# A helical minibinder against the chaperone Skp

The target, Skp from Enterobacteriaceae: MKKWTYILSMVIWITQISPVDAEDKIAIVNISNIFQQSSQRAKIIKQLEYEFKDRATELEKMEHDLQMKIQTLQRDGATMKTIERSELEKSLINQREIFSNKAKEFQQENHSRQTEERDKILNMIQNVVTNVAKKENYDIVIDTNAVLYHSIRVTDITNSVMKQVG

The starting binder, 88 residues long: DDDDSEGSFAFFALAIFFFRMMLIYLEIAILLRRLADDDLDDDEIEELAKKLVRLVKAAAKLMEEFFDEYEFGDDFDDFDDFDDDDDD

Folding the sequences together gives this model.
Amino acid sequence: MKKWTYILSMVIWITQISPVDAEDKIAIVNISNIFQQSSQRAKIIKQLEYEFKDRATELEKMEHDLQMKIQTLQRDGATMKTIERSELEKSLINQREIFSNKAKEFQQENHSRQTEERDKILNMIQNVVTNVAKKENYDIVIDTNAVLYHSIRVTDITNSVMKQVG
Amino acid sequence: DDDDSEGSFAFFALAIFFFRMMLIYLEIAILLRRLADDDLDDDEIEELAKKLVRLVKAAAKLMEEFFDEYEFGDDFDDFDDFDDDDDD
Repeated sequence: MKKWTYILSMVIWITQISPVDAEDKIAIVNISNIFQQSSQRAKIIKQLEYEFKDRATELEKMEHDLQMKIQTLQRDGATMKTIERSELEKSLINQREIFSNKAKEFQQENHSRQTEERDKILNMIQNVVTNVAKKENYDIVIDTNAVLYHSIRVTDITNSVMKQVG
Repeated sequence: DDDDSEGSFAFFALAIFFFRMMLIYLEIAILLRRLADDDLDDDEIEELAKKLVRLVKAAAKLMEEFFDEYEFGDDFDDFDDFDDDDDD
């Protein structure tokens, strides 16, 4: 009875030791939703509209001028003198090249500026996510768009982050 | 409506893209008329043919640039490994 009593007691002790789990506290956040609704995004859109206004107006004027020449060629081209038609066609070709170069520069520069400002907003949102996570003791925050499934126990902090992004 | 100002620039960029494509096709039509209407010597024919090739390439390049630069092409950047090393 003595040896078995110790063995049975040892088994009971082992089964009564609860595992101490250090559970990571995980949250999810919808970065895209916060970005789309941010007031900083609305402000940057207006800033970029102002920044590019004059160049957009220049392109519109060049487009209008080209359209007028195209209409003249379409309307009158078959009855024009050969030299008049040739001069109009040469003018169109030259103006197309100038327009295309300016339009390309505009689109590249506008895209670059949008990317720069988008990155600034995303960095600001990341900082807010970090602050909320530290304040609320989350160990990991995952973008909702990277998550295939989560239970109701996983906290969505999108609204908390959005309030601070403001 | 849920239109944002980012959509406004996208509409402007789309309008510019179509207009630039139309201008290239107009210039191609001009070149084709020149080839059809005149008795050109061999040097003139060769020069117009070279210009025609450049215009077709410019149209393809414009389509590639538009899809790469706007959200239509965000998922297609990995397909640009068809590079220009056809110097053989």

The site was a long helical surface of Skp, where hydrophobic residues such as L66, I70, F99 and F106 lay among charged and polar ones. The binder's first helix ran along it, and the second touched target K104 and H111. All structures and effects described here were computed, and none was confirmed by experiment. Every substitution was in the binder, and each step was made on, and compared with, the best design so far.

## 1. F19->W

Binder F19, in the first helix, rested against target E63, L66, Q67 and F99. Tryptophan there was predicted to diminish binding sharply. No reliable bound arrangement emerged, perhaps because the larger ring could not fit among those neighbours.

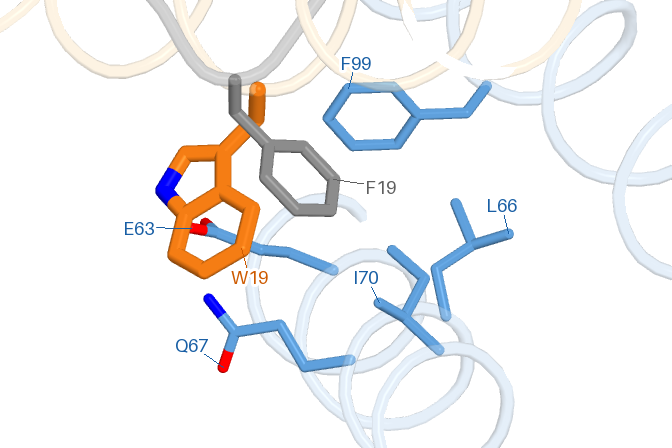
F19->W overlaid on the earlier pose near target E63, L66, Q67 and F99, with the old side chain gray, the new one orange and target residues blue. In every panel, a dashed line is a polar contact in that particular model; the discussion ignores those that don't recur across predictions.

## 2. L26->E + Y70->F

Binder L26 lay against target I70, while Y70, in the second helix, grazed target Q107. The pair was expected to hurt badly, and the complex could not be placed with confidence. A carboxylate facing isoleucine was a plausible cause, though loss of the tyrosine hydroxyl may also have mattered.

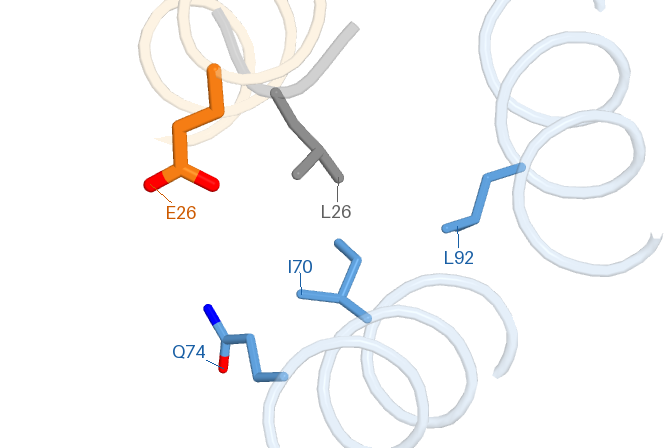
L26->E overlaid on the earlier pose near target I70, Q74 and L92.

## 3. A13->N

Binder A13, in the first helix, only brushed target Q107. Asparagine was predicted to boost binding and was carried forward. It lightly touched target F106, Q107 and N110, and binder R20 gained a hydrogen bond to Q107. The amide probably suited this polar patch better than a methyl group.

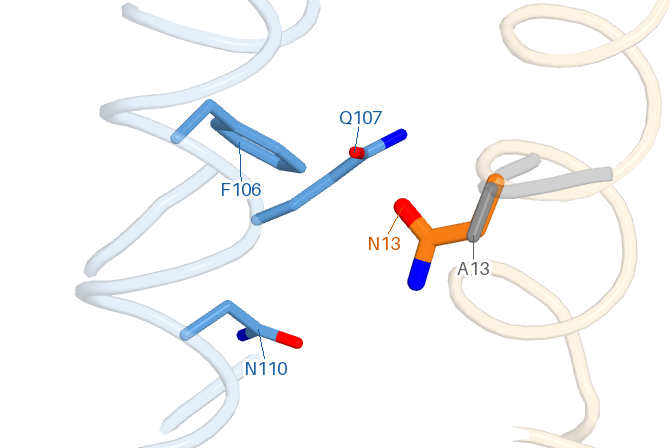
A13->N beside target F106, Q107 and N110.

## 4. E6->M + R33->A

Near opposite ends of the first helix, binder E6 skimmed target I45 and E49, while R33 formed a salt bridge with target E89 and lay against the like-charged R85. Replacing both was expected to hurt. The binder shifted, and neither new residue held a contact. The lost bridge may have contributed.

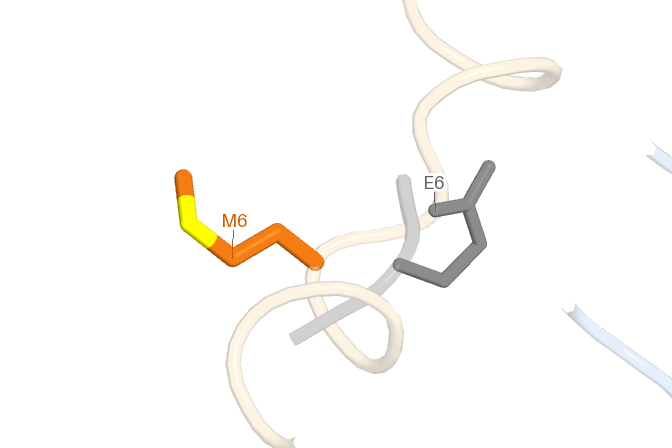
E6->M with the old binder overlaid on the new pose and no target residue close enough to draw.

## 5. E6->A + F9->Q

Binder E6 lightly touched target I45 and E49, and F9 sat against target E49, F52 and F106. Predicted binding diminished. A6 grazed target I45, and Q9 made only faint contact with target N110 and Q114. Binder R20 lost its hydrogen bond and R33 its salt bridge. Glutamine may have been too polar for the aromatic patch, although it was not tested alone.

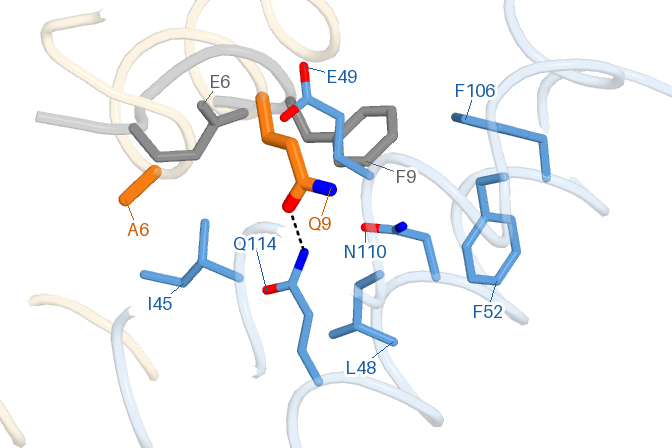
F9->Q + E6->A near target I45, E49, F52, F106, N110 and Q114.

## 6. F9->K + I16->V

Binder F9 contacted target E49, F52 and F106, and I16, two turns along, met target F99. These substitutions were expected to hurt severely, leaving no dependable pose. A charge beside aromatic rings and a shorter side chain at F99 could each have disrupted hydrophobic packing.

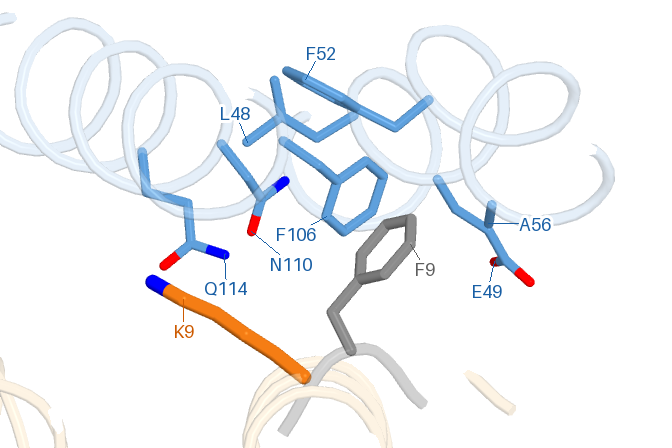
F9->K overlaid on the earlier pose near target E49, F52 and F106.

## 7. F17->Y + L31->Y

Neither binder F17 nor L31, both in the first helix, had a lasting target contact. The tyrosines were predicted to boost binding, and both were kept. Y17 settled against target Q107 and Y31 against target I93. Binder N13 gained a backbone hydrogen bond to Q107, S8 and R20 reached target E49 and K104, and binder E69 stopped packing against target H111. The rings probably widened the interface, though their separate shares were unknown.

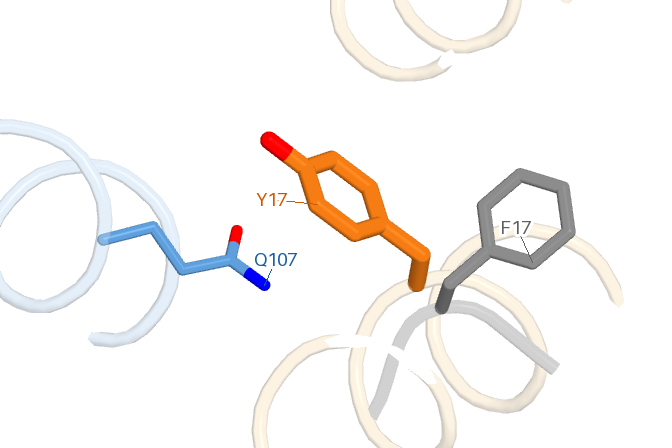
F17->Y beside target Q107.

## 8. R34->Q + F76->G

Binder R34 formed a salt bridge with target E89, while F76, in the tail loop, had no steady partner. Predicted binding was essentially unchanged, and neither substitution was kept. Q34 hydrogen-bonded to E89, perhaps standing in for the bridge, and G76 remained free. Elsewhere, binder D4 paired with target R41.

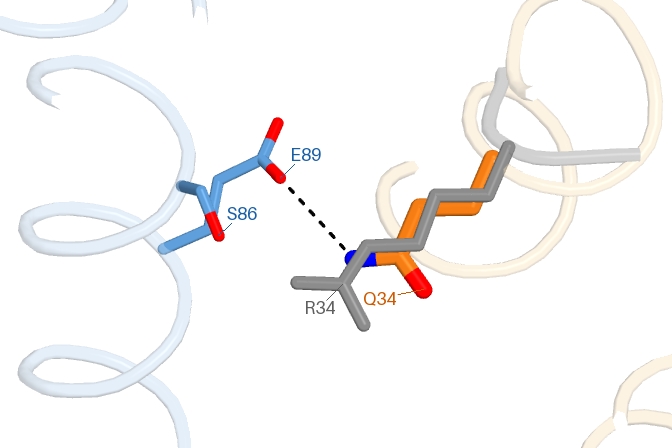
R34->Q near target S86 and E89.

## 9. Y17->A + F19->Y

Binder Y17 leaned on target Q107, and F19 on target E63, L66, Q67 and F99. A steep drop in binding was predicted. A17 lost its contact, and Y19 hydrogen-bonded to the E63 backbone but no longer packed against Q67. Binder E65 also lost its salt bridge to target K104. As with tryptophan, position 19 may have resisted extra bulk, but the loss of Y17 was another possible cause.

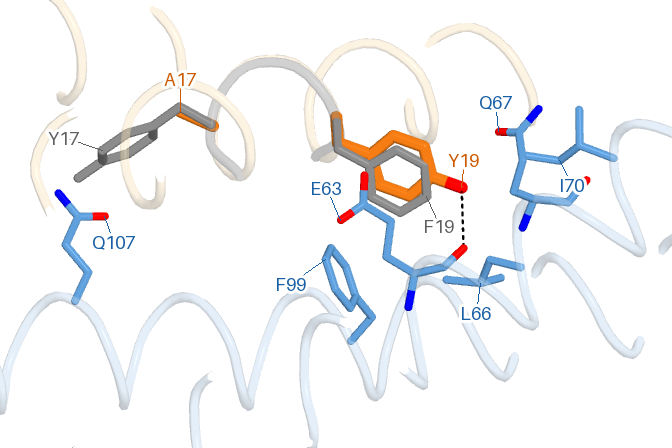
F19->Y + Y17->A near target E63, L66, Q67, F99 and Q107.

## 10. E6->M + N13->D

By now binder E6 formed a salt bridge with target R41, and N13 had a backbone hydrogen bond to target Q107. The combination was expected to hurt. M6 held no contact, and although D13 still bonded to Q107, binder I16 left target F99 and Y17 left Q107. Either the broken bridge or the new charge could have been responsible.

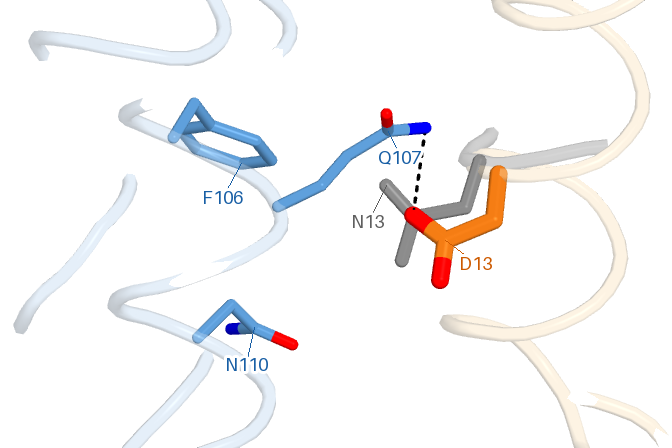
N13->D beside target F106, Q107 and N110.

## 11. F76->G

Binder F76, in the tail, made no stable contact with Skp. Glycine was expected neither to help nor to hurt, and was not adopted. It made no contact either, suggesting that the ring contributed little.

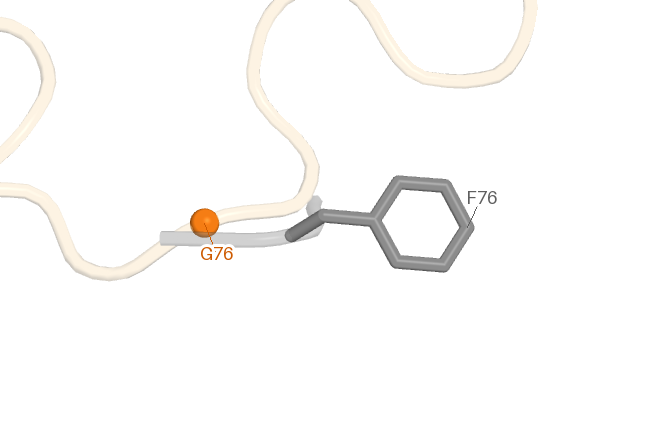
F76->G with the old binder overlaid on the new pose and no target residue within drawing range.

## 12. F12->L + E65->K

Binder F12 nestled against target A56, L59, E60 and F106, while E65, in the second helix, formed a salt bridge with target K104. Together the substitutions were predicted to diminish binding greatly. L12 reached only A56 and F106, K65 had no partner, and binder I16 lost target F99. Thinner packing and repulsion between lysines were both likely contributors.

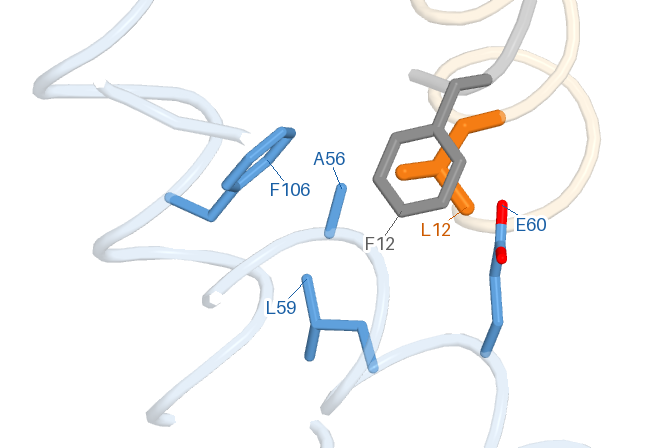
F12->L among target A56, L59, E60 and F106.

## 13. F9->M + A58->E

Binder F9 touched target E49, F52, A56 and F106, whereas A58, in the second helix, had no steady contact. The pair was expected to help and became part of the best design so far. The pose shifted, M9 retained only E49, and E58 formed a salt bridge with target R96. Binder N13 and I16 added contacts with target Q107, and E69 again packed against target H111. The bridge may have outweighed the lost packing, or flexible, nonpolar methionine may have eased the shift.

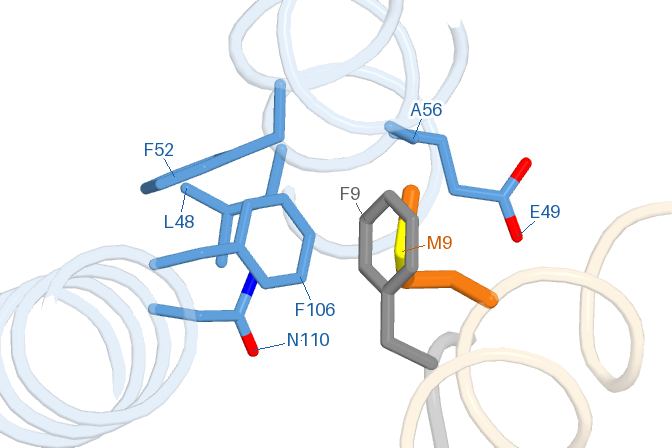
F9->M near target E49, F52, A56 and F106.

## 14. R20->L + E58->I

Binder R20 stretched across target F99, A103 and K104 and hydrogen-bonded to Q107, while binder E58 paired with target R96. Predicted binding fell drastically, and no credible pose remained. Neither aliphatic replacement could supply those polar bonds, which probably explained the loss.

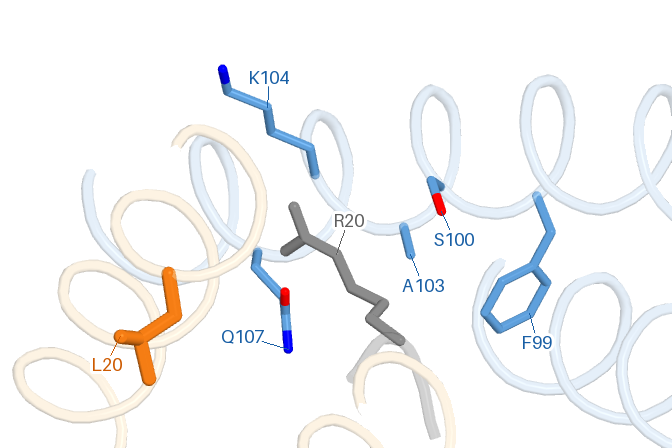
R20->L overlaid on the earlier pose near target F99, A103, K104 and Q107.

## 15. M22->K + D77->L

Binder M22, in the first helix, and D77, in the tail, both lacked steady contacts at this stage. The substitutions left predicted binding about level and were set aside. K22 hydrogen-bonded to target Q67, binder L23 reached target L66, and L77 stayed free. The contacts did not explain the lack of benefit.

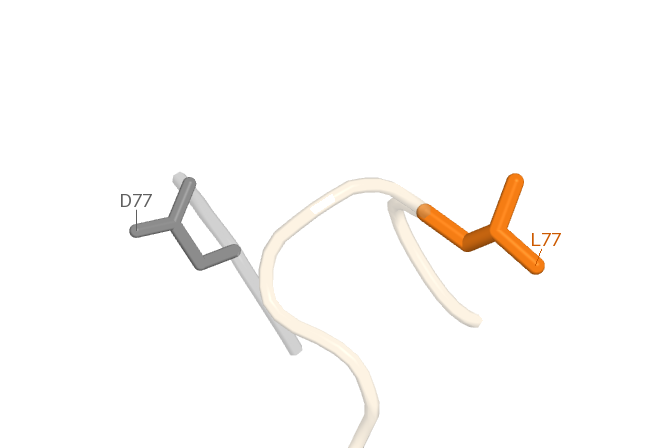
D77->L with the old binder overlaid on the new pose and no target residue nearby.

## 16. E69->Y + D77->L

Binder E69, in the second helix, packed against and hydrogen-bonded to target H111, while D77 was unengaged. No appreciable effect on binding was expected, so neither substitution was retained. In a shifted pose, Y69 lost H111 and L77 grazed target Q36 and Q114. Binder F76 met target R41 and I45, and binder N13 moved a hydrogen bond from target Q107 to N110. Gains and losses may have cancelled.

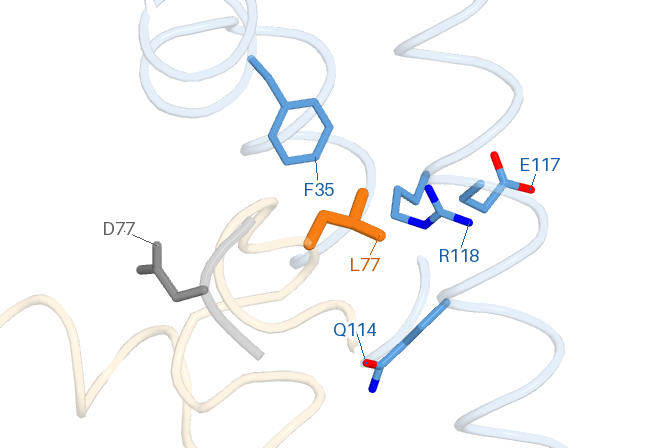
D77->L with the old binder overlaid on the new pose, near target F35, Q114, E117 and R118.

## 17. D2->A + D75->K

Binder D2 and D75 sat in the terminal loops without lasting contacts. The prediction stayed much the same, and the pair was dropped. A2 just reached target A42 and K75 found no partner, suggesting that these charges mattered little.

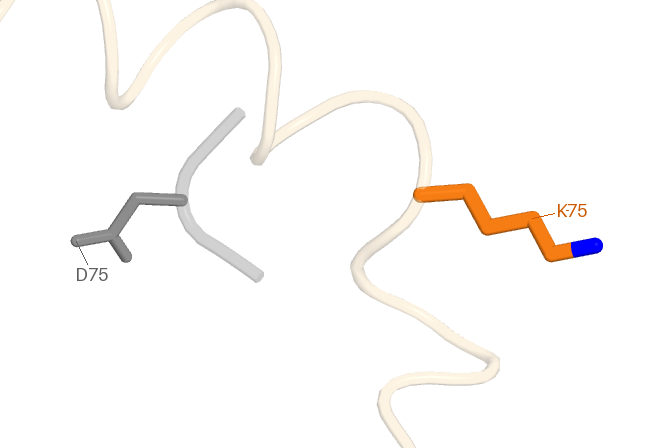
D75->K with the old binder overlaid on the new pose and no target residue close enough to show.

## 18. D77->L

Binder D77, in the tail, had no persistent contact with Skp. Leucine alone was predicted to be neutral and was not kept. It stayed unengaged, probably too far from the site to matter, while binder E69 stopped packing against target H111.

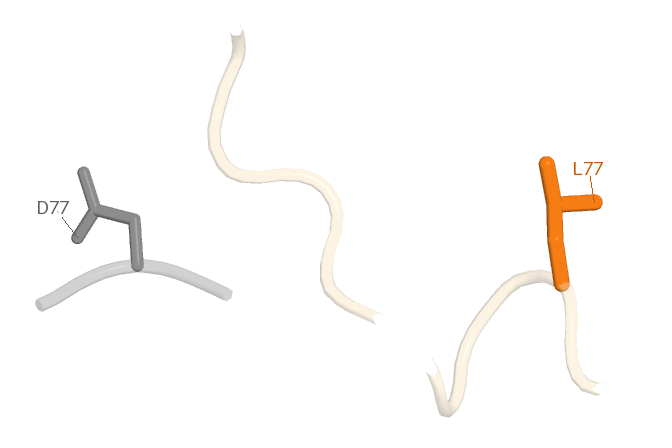
D77->L with the old binder overlaid on the new pose and no target residue in range.

## The resulting design and its lessons

The best design overall came from step 13: DDDDSEGSMAFFNLAIYFFRMMLIYLEIAIYLRRLADDDLDDDEIEELAKKLVRLVKEAAKLMEEFFDEYEFGDDFDDFDDFDDDDDD

It carried F9->M + A13->N + F17->Y + L31->Y + A58->E. Its interface was modelled with confidence, and it was predicted to bind far better than the starting design.

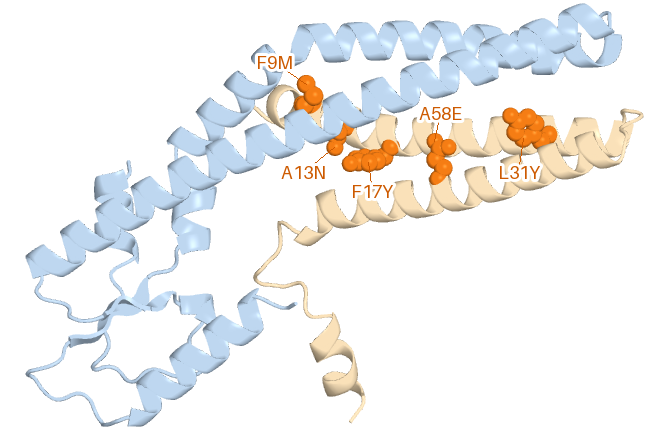
The final complex, with the target pale blue, the binder pale orange and side chains that differ from the start as orange spheres.

The predictions favored a hydrophobic stripe along the binder's first helix: F12 against target L59 and F106, I16 and F19 against target F99, and L26 against target I70 and L92. The clearest single-position lessons were phenylalanine over tryptophan at binder 19 and asparagine over alanine at 13. Other preferences rested on paired substitutions and were less certain.

Around that stripe, the predictions favored binder N13 and R20 for hydrogen bonding to target Q107, and tyrosines at 17 and 31 to cover target Q107 and I93. They also favored complementary charges, with binder E6, E58 and E65 facing target R41, R96 and K104, and binder R33 facing target E89.

The changes to avoid, by these predictions, were polar or charged residues at binder 9 and 26, smaller side chains at 12 and 16, larger rings at 19, and removal of the polar groups at 20 and 58. Substitutions in the terminal loops offered no predicted gain.